Designing an antibody Fv against a thioesterase domain-containing protein from Mycosphaerellaceae

Target sequence: MEGKNFLLPWLDIVEVVEAEQLSETMSRATFRFPVQPEFLNPMGTLHAGATSAFFECATTWALFPIAKPGFWKSLGICRTISFTYLRPAVQGEVLLMEYETIHVGKRIAMVRGVIKRERDGAALVTCEHNKYNVNADLKL

Starting Fv, with heavy and light chains each numbered sequentially: VH: QVQLKESGPGLVQPSQTLSLTCTVSGFALSFYDINWVRQATGRGLEWMGGVDPFDDTDYNSALKSRLTITRDTSKSQVFLKMHSLQSEDTATYYCARPLGLPSYSKYIMGAWGQGTTVTVSS VL: DIQMTQSPASLSASLGETVTIECRASEDIDDELAWYQQKPGKSPQLLIYNADILKTGVPSRFSGSGSGTQYSLKINSLQSEDVASYFCQHAYRTPPTFGGGTKLELK

A model of the two together, with the target as the first chain:
């Protein structure tokens, strides 16, 4: 269902500011967004759950420069994803979400990413996202 | 800062081919759809067509026979070419980027260029 | 094509008033409706999408409502910077089409 997505407040403001296709199976991209009040936990810092949702979405889109009919067109689904939270972020800070593909095969992709604070380059969160290509095994 | 800017001739003659360029900055064109919309006093706003990240195009059936949209992502540019101009094609031409990332919202324009006015007169 | 009919075509109102602009689609568009504001000499700007979702950065005095074939844009507490033309547009299928516009002026 186009246009209906619980991530809409983030999708409304996030920008893909850099992207490179390094080969037929390798890419990297940088996403940029400011921390908004609606993303905060009660302590006034960026909610870990919101960060996880944004990260999952962005690391899926890191496959977009290499996706084509017959090869990750659906961008796959999450198989496993892990996060390491290093530093908090507060309202008004601008974040850079940097991603690169580590491996993209027929069935499995591994994307690694880091969220940094734009102001000083500090690493805030790291992510490893293992994805499964539903198109590779579907016989429909 | 997301920006789109249209450029091209301001005055053209009937039966000529219109060529417009949309130059974008502040975002990676390879991730986004770009559409063309024109605005004429007698007809208001009209969606012309667009190109997606896979170079697939979608055209308004009323214009399809004479309209071509292409792009060069390495130059951050999208091109509009329209044949057989008539006085009814006098309008301000906009390029626009749909809201959100690909397939999220195909026809809702979240960012607009400043527009370029094209007058078709003999 | 889906026909989008806006009313009124023009509207005069005083500062602080609440105004409502209507948009009717010739068929059910499943809430896939956007509202745009176009100030004199400027390009259109998105205000509301999916009938009732405010674009980030748009003042909360703007709101949208409706379903099916009938939709409304409401501007509470009109400000001088709200002088503009307003357009509805469906995004339900190709081609997306626009309403004829409503020109809003101050009394």
């Amino acid at each position: 269902m186009e246009g209906k997505n619980f991530l809409l407040p983030w999708l409304d403001i996030v920008e893909v500011v850099e992207a490179e296709q390094l080969s037929e199976t390798m890419s990297r991209a940088t996403f940029r967004f400011p921390v908004q009040p609606e993303f905060l936990n009660p302590m006034g810092t960026l909610h870990a759950g919101a960060t996880s949702a944004f990260f999952e979405c962005a690391t899926t889109w890191a496959l977009f420069p290499i996706a084509k009919p017959g090869f990750w067109k659906s961008l796959g689904i999450c198989r496993t994803i892990s996060f390491t939270y290093l530093r908090p972020a507060v309202q008004g800070e601008v974040l850079l979400m940097e991603y690169e593909t580590i491996h993209v095969g027929k069935r499995i992709a591994m994307v690694r990413g880091v969220i940094k604070r734009e102001r000083d380059g500090a690493a805030l969160v790291t992510c490893e996202h293992n994805k499964y290509n539903v198109n590779a095994d579907l016989k429909l | 800062q997301v920006q789109l800017k249209e450029s091209g001739p301001g005055l053209v003659q009937p039966s000529q081919t219109l060529s417009l360029t949309c130059t974008v900055s502040g975002f990676a064109l390879s991730f986004y759809d770009i559409n063309w919309v024109r605005q004429a006093t007698g007809r208001g706003l009209e969606w012309m067509g667009g190109v997606d990240p896979f170079d697939d195009t979608d055209y308004n059936s009323a214009l399809k026979s004479r309209l071509t949209i292409t792009r060069d992502t390495s130059k951050s540019q999208v091109f509009l070419k329209m044949h057989s101009l008539q006085s009814e094609d006098t309008a301000t031409y906009y390029c626009a980027r749909p809201l959100g990332l690909p397939s999220y919202s195909k026809y809702i324009m979240g960012a607009w260029g400043q527009g370029t006015t094209v007058t078709v007169s003999s | 094509d889906i026909q989008m009919t806006q009313s009124p075509a023009s509207l005069s109102a005083s500062l602080g008033e609440t105004v409502t602009i209507e948009c009717r689609a010739s068929e059910d568009i499943d809430d896939e409706l956007a509202w745009y504001q176009q100030k004199p000499g400027k390009s259109p700007q998105l205000l509301i999408y999916n009938a009732d979702i405010l674009k980030t950065g748009v003042p909360s005095r703007f709101s949208g409502s409706g379903s099916g074939t009938q939709y409304s844009l409401k501007i509470n507490s009109l400000q001088s910077e709200d002088v503009a033309s307003y357009f509805c547009q469906h995004a339900y299928r190709t081609p997306p089409t626009f309403g004829g516009g409503t020109k809003l002026e101050l009394k």

Every structure and outcome here was predicted by computer, and none was measured in a laboratory.

Mutant 1. The first mutant combined heavy S30N, heavy F54I and light K55R. Heavy Ser30 had grazed target Ala19 and Phe64, heavy Phe54 had rested against target Phe64 and Lys73, and light Lys55 had formed a salt bridge with target Asp12. The mutant was predicted to bind far worse than its parent, the starting design, which was kept. It could not be placed reliably on the target, so no single mutation could be blamed.

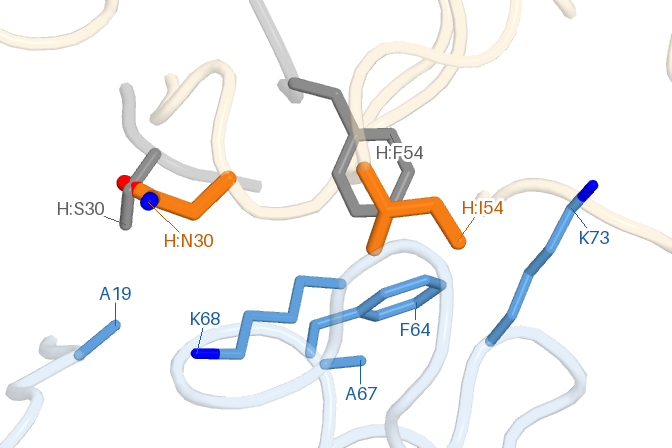
Heavy F54I and S30N near target Ala19, Phe64 and Lys73, with old side chains in gray, new ones in orange and target residues in blue. The close-ups each come from a single predicted structure, whose polar contacts are dashed; the text follows the consensus of the predictions, so the two can differ.

Mutant 2. Heavy F27W, F31I and F54L were made together. Heavy Phe27 had skimmed the target strand from Glu15 to Val17, and heavy Phe54 had met target Phe64 and Lys73. Heavy Phe31, in CDR-H1, had nestled among target Val16, Ala19, Ala29, Trp61, Phe64 and Pro65. The combination was likely a large setback and was dropped. No dependable complex emerged. Losing the ring at heavy 31 was a plausible cause, though it was not isolated.

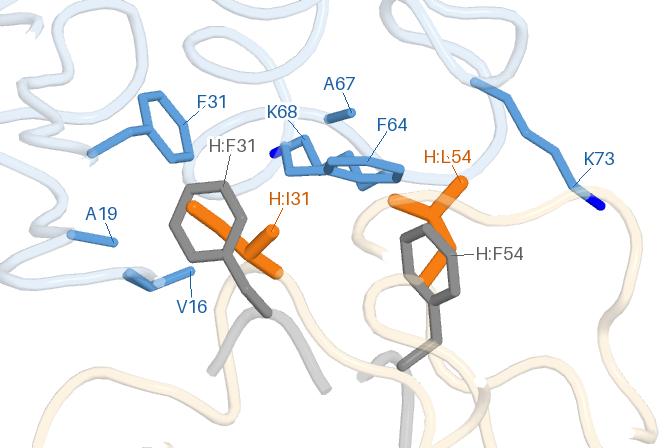
Heavy F31I and F54L beside target Val16, Ala19, Phe31 and Phe64.

Mutant 3. Heavy L101F and S103D both lay in CDR-H3. Heavy Leu101 had pressed against target Val16, Phe31 and Trp61, while heavy Ser103 had brushed target Glu2. The pair sharply decreased predicted affinity, and the parent stayed. With the binding mode uncertain, the reasons were conjecture: phenylalanine may have crowded the hydrophobic patch, or aspartate may have repelled target Glu2.

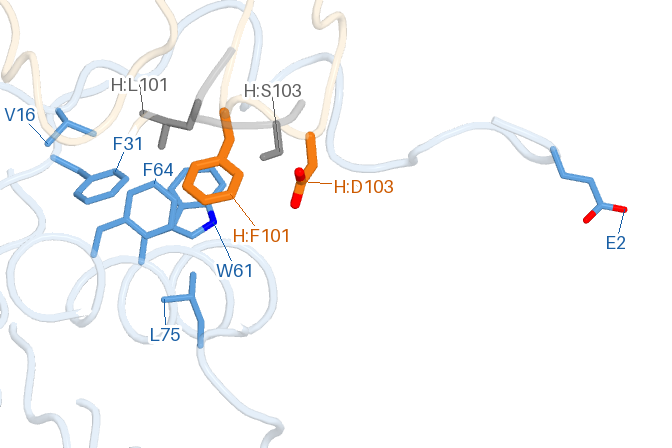
Heavy L101F and S103D with target Glu2, Val16, Phe31 and Trp61.

Mutant 4. Heavy Y32G removed a CDR-H1 side chain that had lain against target Val16 and hydrogen-bonded to its backbone. This mutant was expected to bind far worse and was discarded. Its position on the target was unresolved. Since the mutation stood alone, the tyrosine appeared important, probably for gripping the target strand, although glycine may also have loosened the loop.

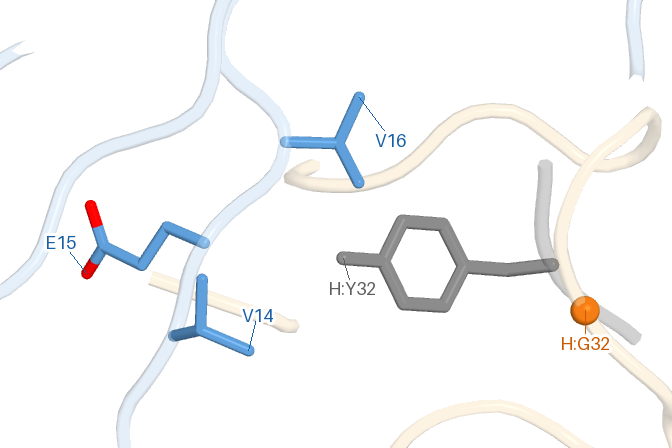
Heavy Y32G next to target Val14, Glu15 and Val16.

Mutant 5. Heavy Y32P came with heavy S103R and Y104R. Heavy Tyr32 had held target Val16, heavy Ser103 had lightly touched target Glu2, and heavy Tyr104 had covered Leu8 and Leu11 on a target helix. The set was predicted to be a major setback, leaving the parent unchanged. No trustworthy arrangement was found. Losing Tyr32 might have sufficed, as in mutant 4, and placing a charge against leucines may have added to the cost.

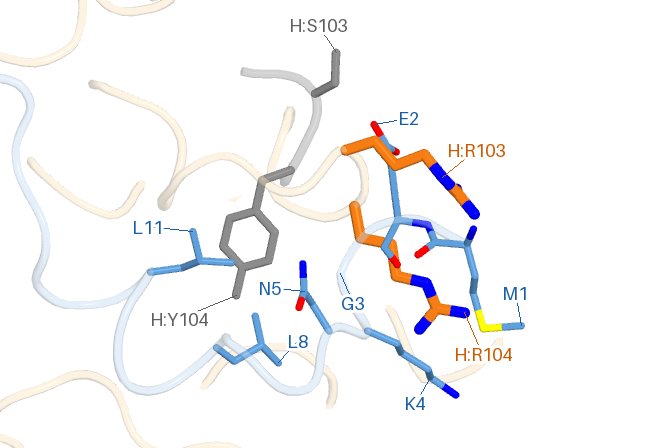
Heavy Y104R and S103R, overlaid on the parent's pose, near target Glu2, Leu8 and Leu11.

Mutant 6. Heavy G26A, F27W and F31L all fell in CDR-H1. Heavy Gly26 and Phe27 had made only glancing contact with the target strand around Val17, whereas heavy Phe31 had filled the hydrophobic pocket between target Val16 and Trp61. Predicted affinity fell steeply, and the mutant was set aside. It had no convincing docked structure. Like mutant 2, it both replaced heavy Phe31 and carried F27W, so those effects remained entangled.

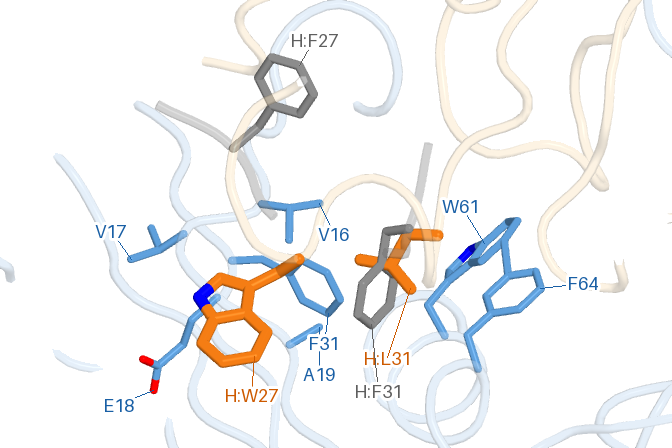
Heavy F31L and F27W beside target Val16, Val17, Trp61 and Phe64.

Mutant 7. Heavy F31D alone put a carboxylate where the ring had met target Val16, Ala19, Ala29, Trp61, Phe64 and Pro65. The mutant was computed to bind far worse, so the starting design remained the parent. The complex again could not be modelled with confidence. Aspartate probably left the pocket underfilled and would have had to shed water without finding a compensating partner.

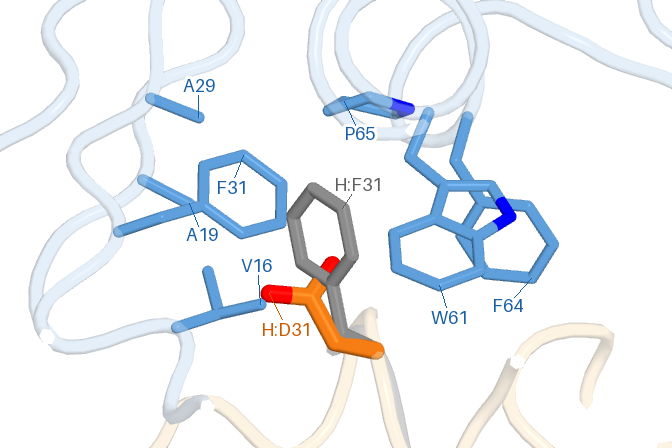
Heavy F31D, overlaid on the parent's pose, among target Val16, Ala19, Trp61, Phe64 and Pro65.

Mutant 8. Heavy L101P replaced the CDR-H3 leucine that had contacted target Val16, Phe31 and Trp61. It was predicted to be an improvement and became the parent. Heavy Pro101 kept target Val16 and Trp61 and reached Val14, while heavy Phe31 took up the contact with the target's own Phe31. Light Lys55 also gained a hydrogen bond to the backbone of target Asp12. A compact, nonpolar proline may have stiffened the loop while leaving room for its neighbors.

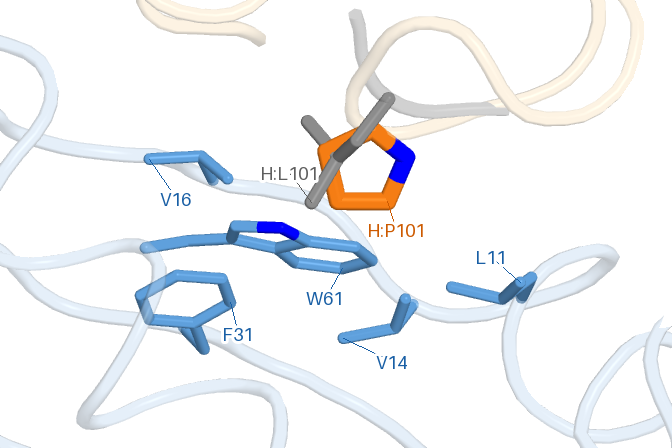
Heavy L101P with target Val14, Val16, Phe31 and Trp61.

Mutant 9. Heavy P102Y changed the next residue, which had leaned on Trp61 and Phe64 of a target helix. Predicted affinity was essentially unaltered, and the mutation was not kept. Tyrosine touched the same aromatic residues. Heavy Leu99 and light Tyr49 gained contacts with target Asp12, but light Lys55 lost its backbone hydrogen bond there and heavy Ala28 lost target Glu18. The position seemed to tolerate extra bulk without profiting from it.

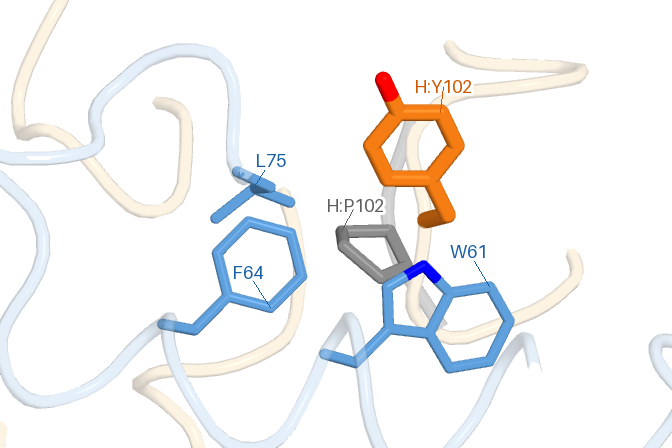
Heavy P102Y near target Trp61, Phe64 and Leu75.

Mutant 10. Heavy P102Y returned with heavy L99A and Y104I. Heavy Leu99 had just reached target Asp12, heavy Pro102 had met target Trp61 and Phe64, and heavy Tyr104 had lain over target Leu8 and Leu11. The mutant was predicted to bind worse and was not retained. Heavy Ala99 and Ile104 made only faint contacts, heavy Tyr102 kept just target Trp61, and a salt bridge from heavy Asp56 to target Lys73 disappeared. Because P102Y alone had been neutral, the smaller side chains at 99 and 104 were the likelier causes.

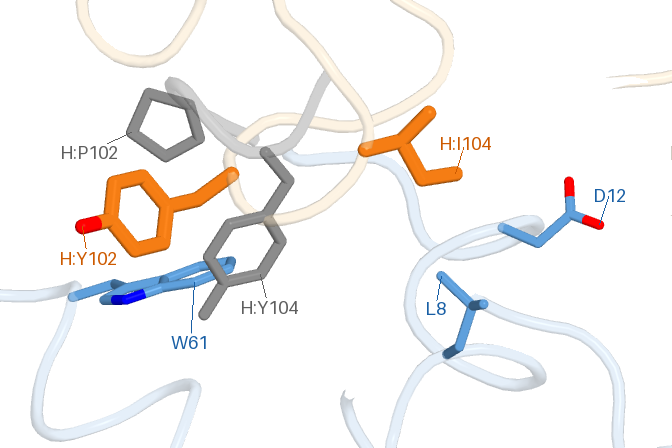
Heavy Y104I and P102Y near target Leu8, Asp12 and Trp61, with the parent overlaid on the mutant's pose.

Mutant 11. Heavy A28P, S105V and G110R were introduced together. Heavy Ala28 had made a backbone-to-backbone hydrogen bond with target Val16 and touched Val16, Glu18 and Ala19. Heavy Ser105 and Gly110 had no lasting target contact. The set was likely an improvement, and all three were carried forward. Heavy Pro28, lacking an amide hydrogen, lost the bond but stayed against target Val16 and Ala19. Heavy Val105 grazed target Glu2, Leu8 and Leu11, and heavy Leu99 settled against target Leu11 and Asp12. Heavy Arg110 took over the salt bridge and backbone hydrogen bond to target Asp12 from light Lys55. Arginine suited that acidic site, but its share of the gain was not isolated.

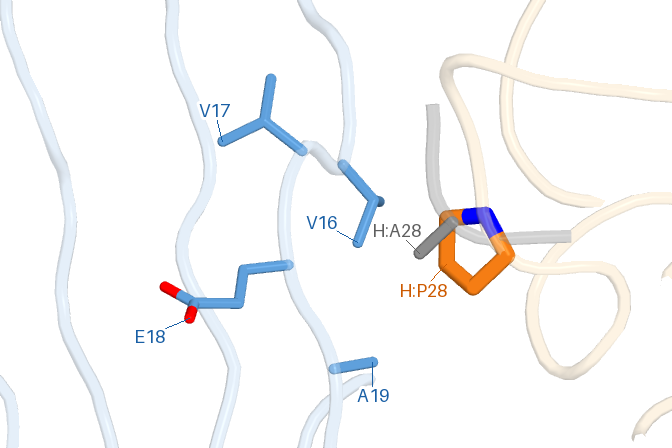
Heavy A28P along target Val16, Val17, Glu18 and Ala19.

Mutant 12. Light Y49Q altered a framework residue that had rested on target Leu8 and Asp12. The change decreased predicted affinity and was dropped. Glutamine scarcely reached target Leu8, heavy Leu99 lost target Leu11, and light Thr56 lost target Ile13, although light Lys55 regained its salt bridge. The broad ring probably covered this helix better than a flexible polar side chain could.

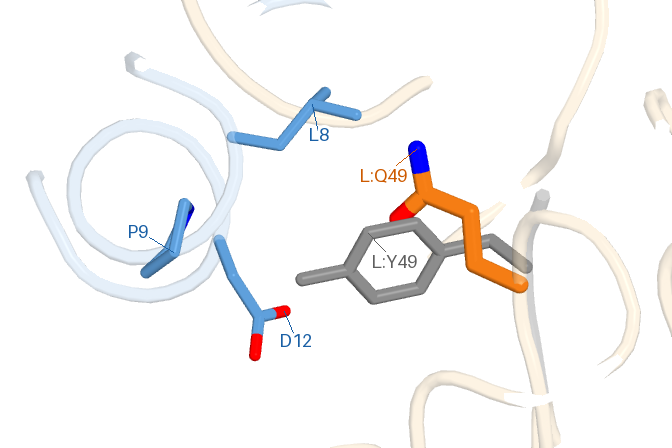
Light Y49Q beside target Leu8, Pro9 and Asp12.

Mutant 13. Heavy F54M replaced a CDR-H2 ring that in this parent touched target Phe64, Ala67, Lys68 and Lys73. The mutant was expected to bind about equally well, and phenylalanine was kept. Methionine preserved most of those contacts, exchanging target Lys68 for Leu75. A flexible hydrophobic side chain apparently sufficed here, so aromaticity seemed unnecessary.

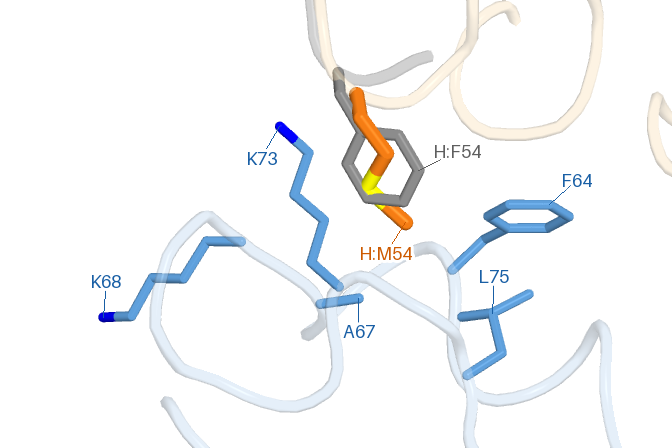
Heavy F54M among target Phe64, Ala67, Lys68, Lys73 and Leu75.

Mutant 14. Heavy F31W was paired with light Y92W. Heavy Phe31 had contacted target Val16, Ala19, Phe31, Trp61, Phe64 and Pro65, and light Tyr92 had touched target Met1. The pair was predicted to be a large setback and was rejected. Heavy Trp31 reached target Ala29 and Ala62 but lost Val16, while light Trp92 left target Met1 and only brushed Glu2. The larger ring may have fitted the pocket poorly despite its added contacts, though the light mutation could also have contributed.

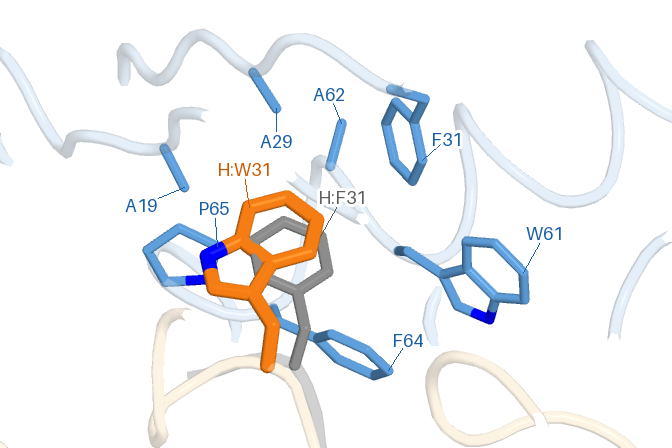
Heavy F31W among target Ala19, Ala29, Trp61, Ala62 and Phe64.

Mutant 15. Heavy P28I exchanged the proline lying against target Val16 and Ala19. It lowered predicted affinity, so the parent stood. Isoleucine touched target Val16, Val17 and Glu18 but no longer Ala19, and it did not restore the backbone hydrogen bond. Heavy Leu99 also lost target Leu11. A side chain branched so near the backbone may have sat awkwardly against the strand.

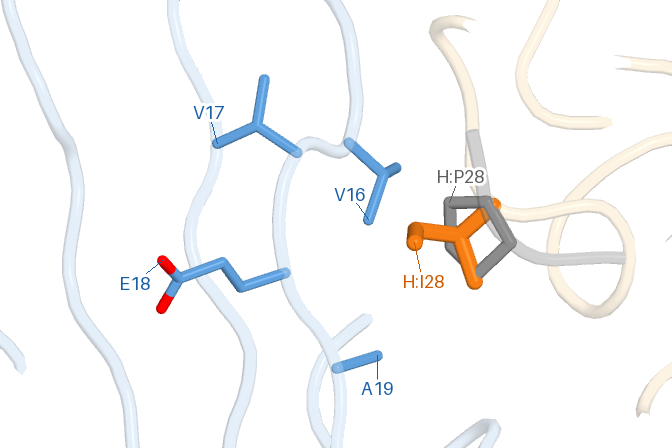
Heavy P28I along target Val16, Val17, Glu18 and Ala19.

Mutant 16. Heavy P28E and P102L replaced two prolines, the first touching target Val16 and Ala19 and the second target Phe64. The mutant was predicted to bind better, and both mutations were adopted. Heavy Glu28 kept those contacts and restored the backbone hydrogen bond with target Val16. Heavy Leu102 spanned target Trp61 and Phe64, and heavy Pro101 gained target Val16, while heavy Phe31 and Phe54 each gave up some contact. Strand pairing or fuller hydrophobic coverage could have explained the gain, and nothing pointed to the glutamate's charge.

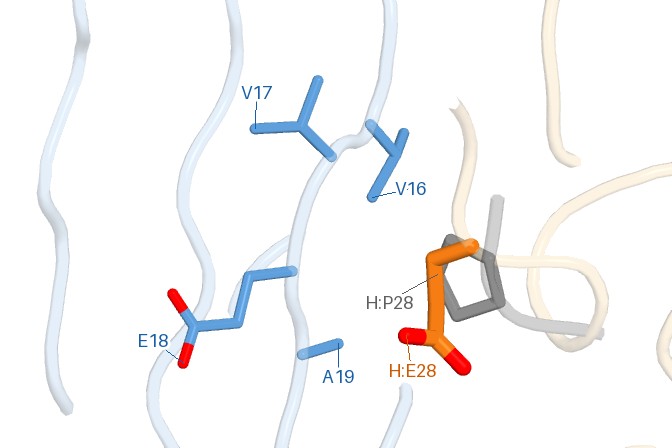
Heavy P28E along target Val16, Val17, Glu18 and Ala19.

Mutant 16 was the best design overall, with a confidently modelled interface and far better predicted binding than the start. It carried heavy A28E, L101P, P102L, S105V and G110R, with the light chain unchanged.

Final Fv: VH: QVQLKESGPGLVQPSQTLSLTCTVSGFELSFYDINWVRQATGRGLEWMGGVDPFDDTDYNSALKSRLTITRDTSKSQVFLKMHSLQSEDTATYYCARPLGPLSYVKYIMRAWGQGTTVTVSS VL: DIQMTQSPASLSASLGETVTIECRASEDIDDELAWYQQKPGKSPQLLIYNADILKTGVPSRFSGSGSGTQYSLKINSLQSEDVASYFCQHAYRTPPTFGGGTKLELK

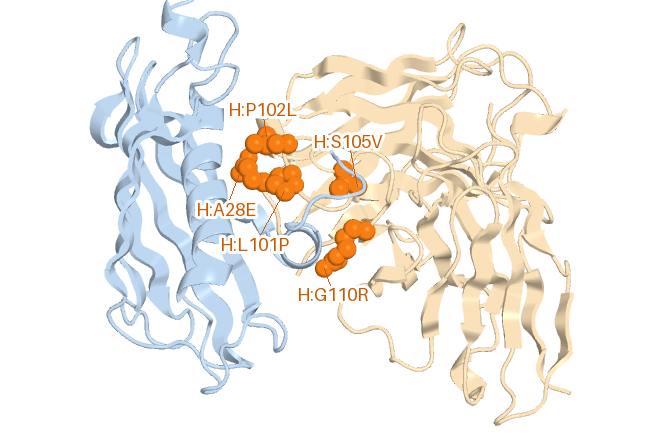
The whole final complex, with the target in pale blue, the binder in pale orange and side chains that differ from the start as orange spheres.

The predictions favored a binder that filled the hydrophobic surface around target Val16, Trp61 and Phe64. That meant phenylalanine at heavy 31, compact proline at heavy 101, and hydrophobic side chains at heavy 54 and 102, where there was more latitude. Along the target strand, they favored tyrosine at heavy 32, hydrogen-bonding to Glu15 and the Val16 backbone, and a residue at heavy 28 that lay against Val16 and Ala19, possibly helped by backbone pairing. Heavy Arg97 supplied a salt bridge to target Glu15 but was never varied.

On the target helix bearing Leu8, Leu11 and Asp12, the favored designs had broad coverage from light Tyr49, heavy Leu99 and heavy Tyr104. They met the aspartate with a positive charge from heavy Arg110 and hydrogen bonds from light Thr56.

The clearest changes to avoid, by these predictions, were aspartate at heavy 31, glycine at heavy 32, isoleucine at heavy 28 and glutamine at light 49. Smaller side chains at heavy 99 and 104, and isoleucine, leucine or tryptophan at heavy 31, also fared poorly, though they were tested only alongside other mutations.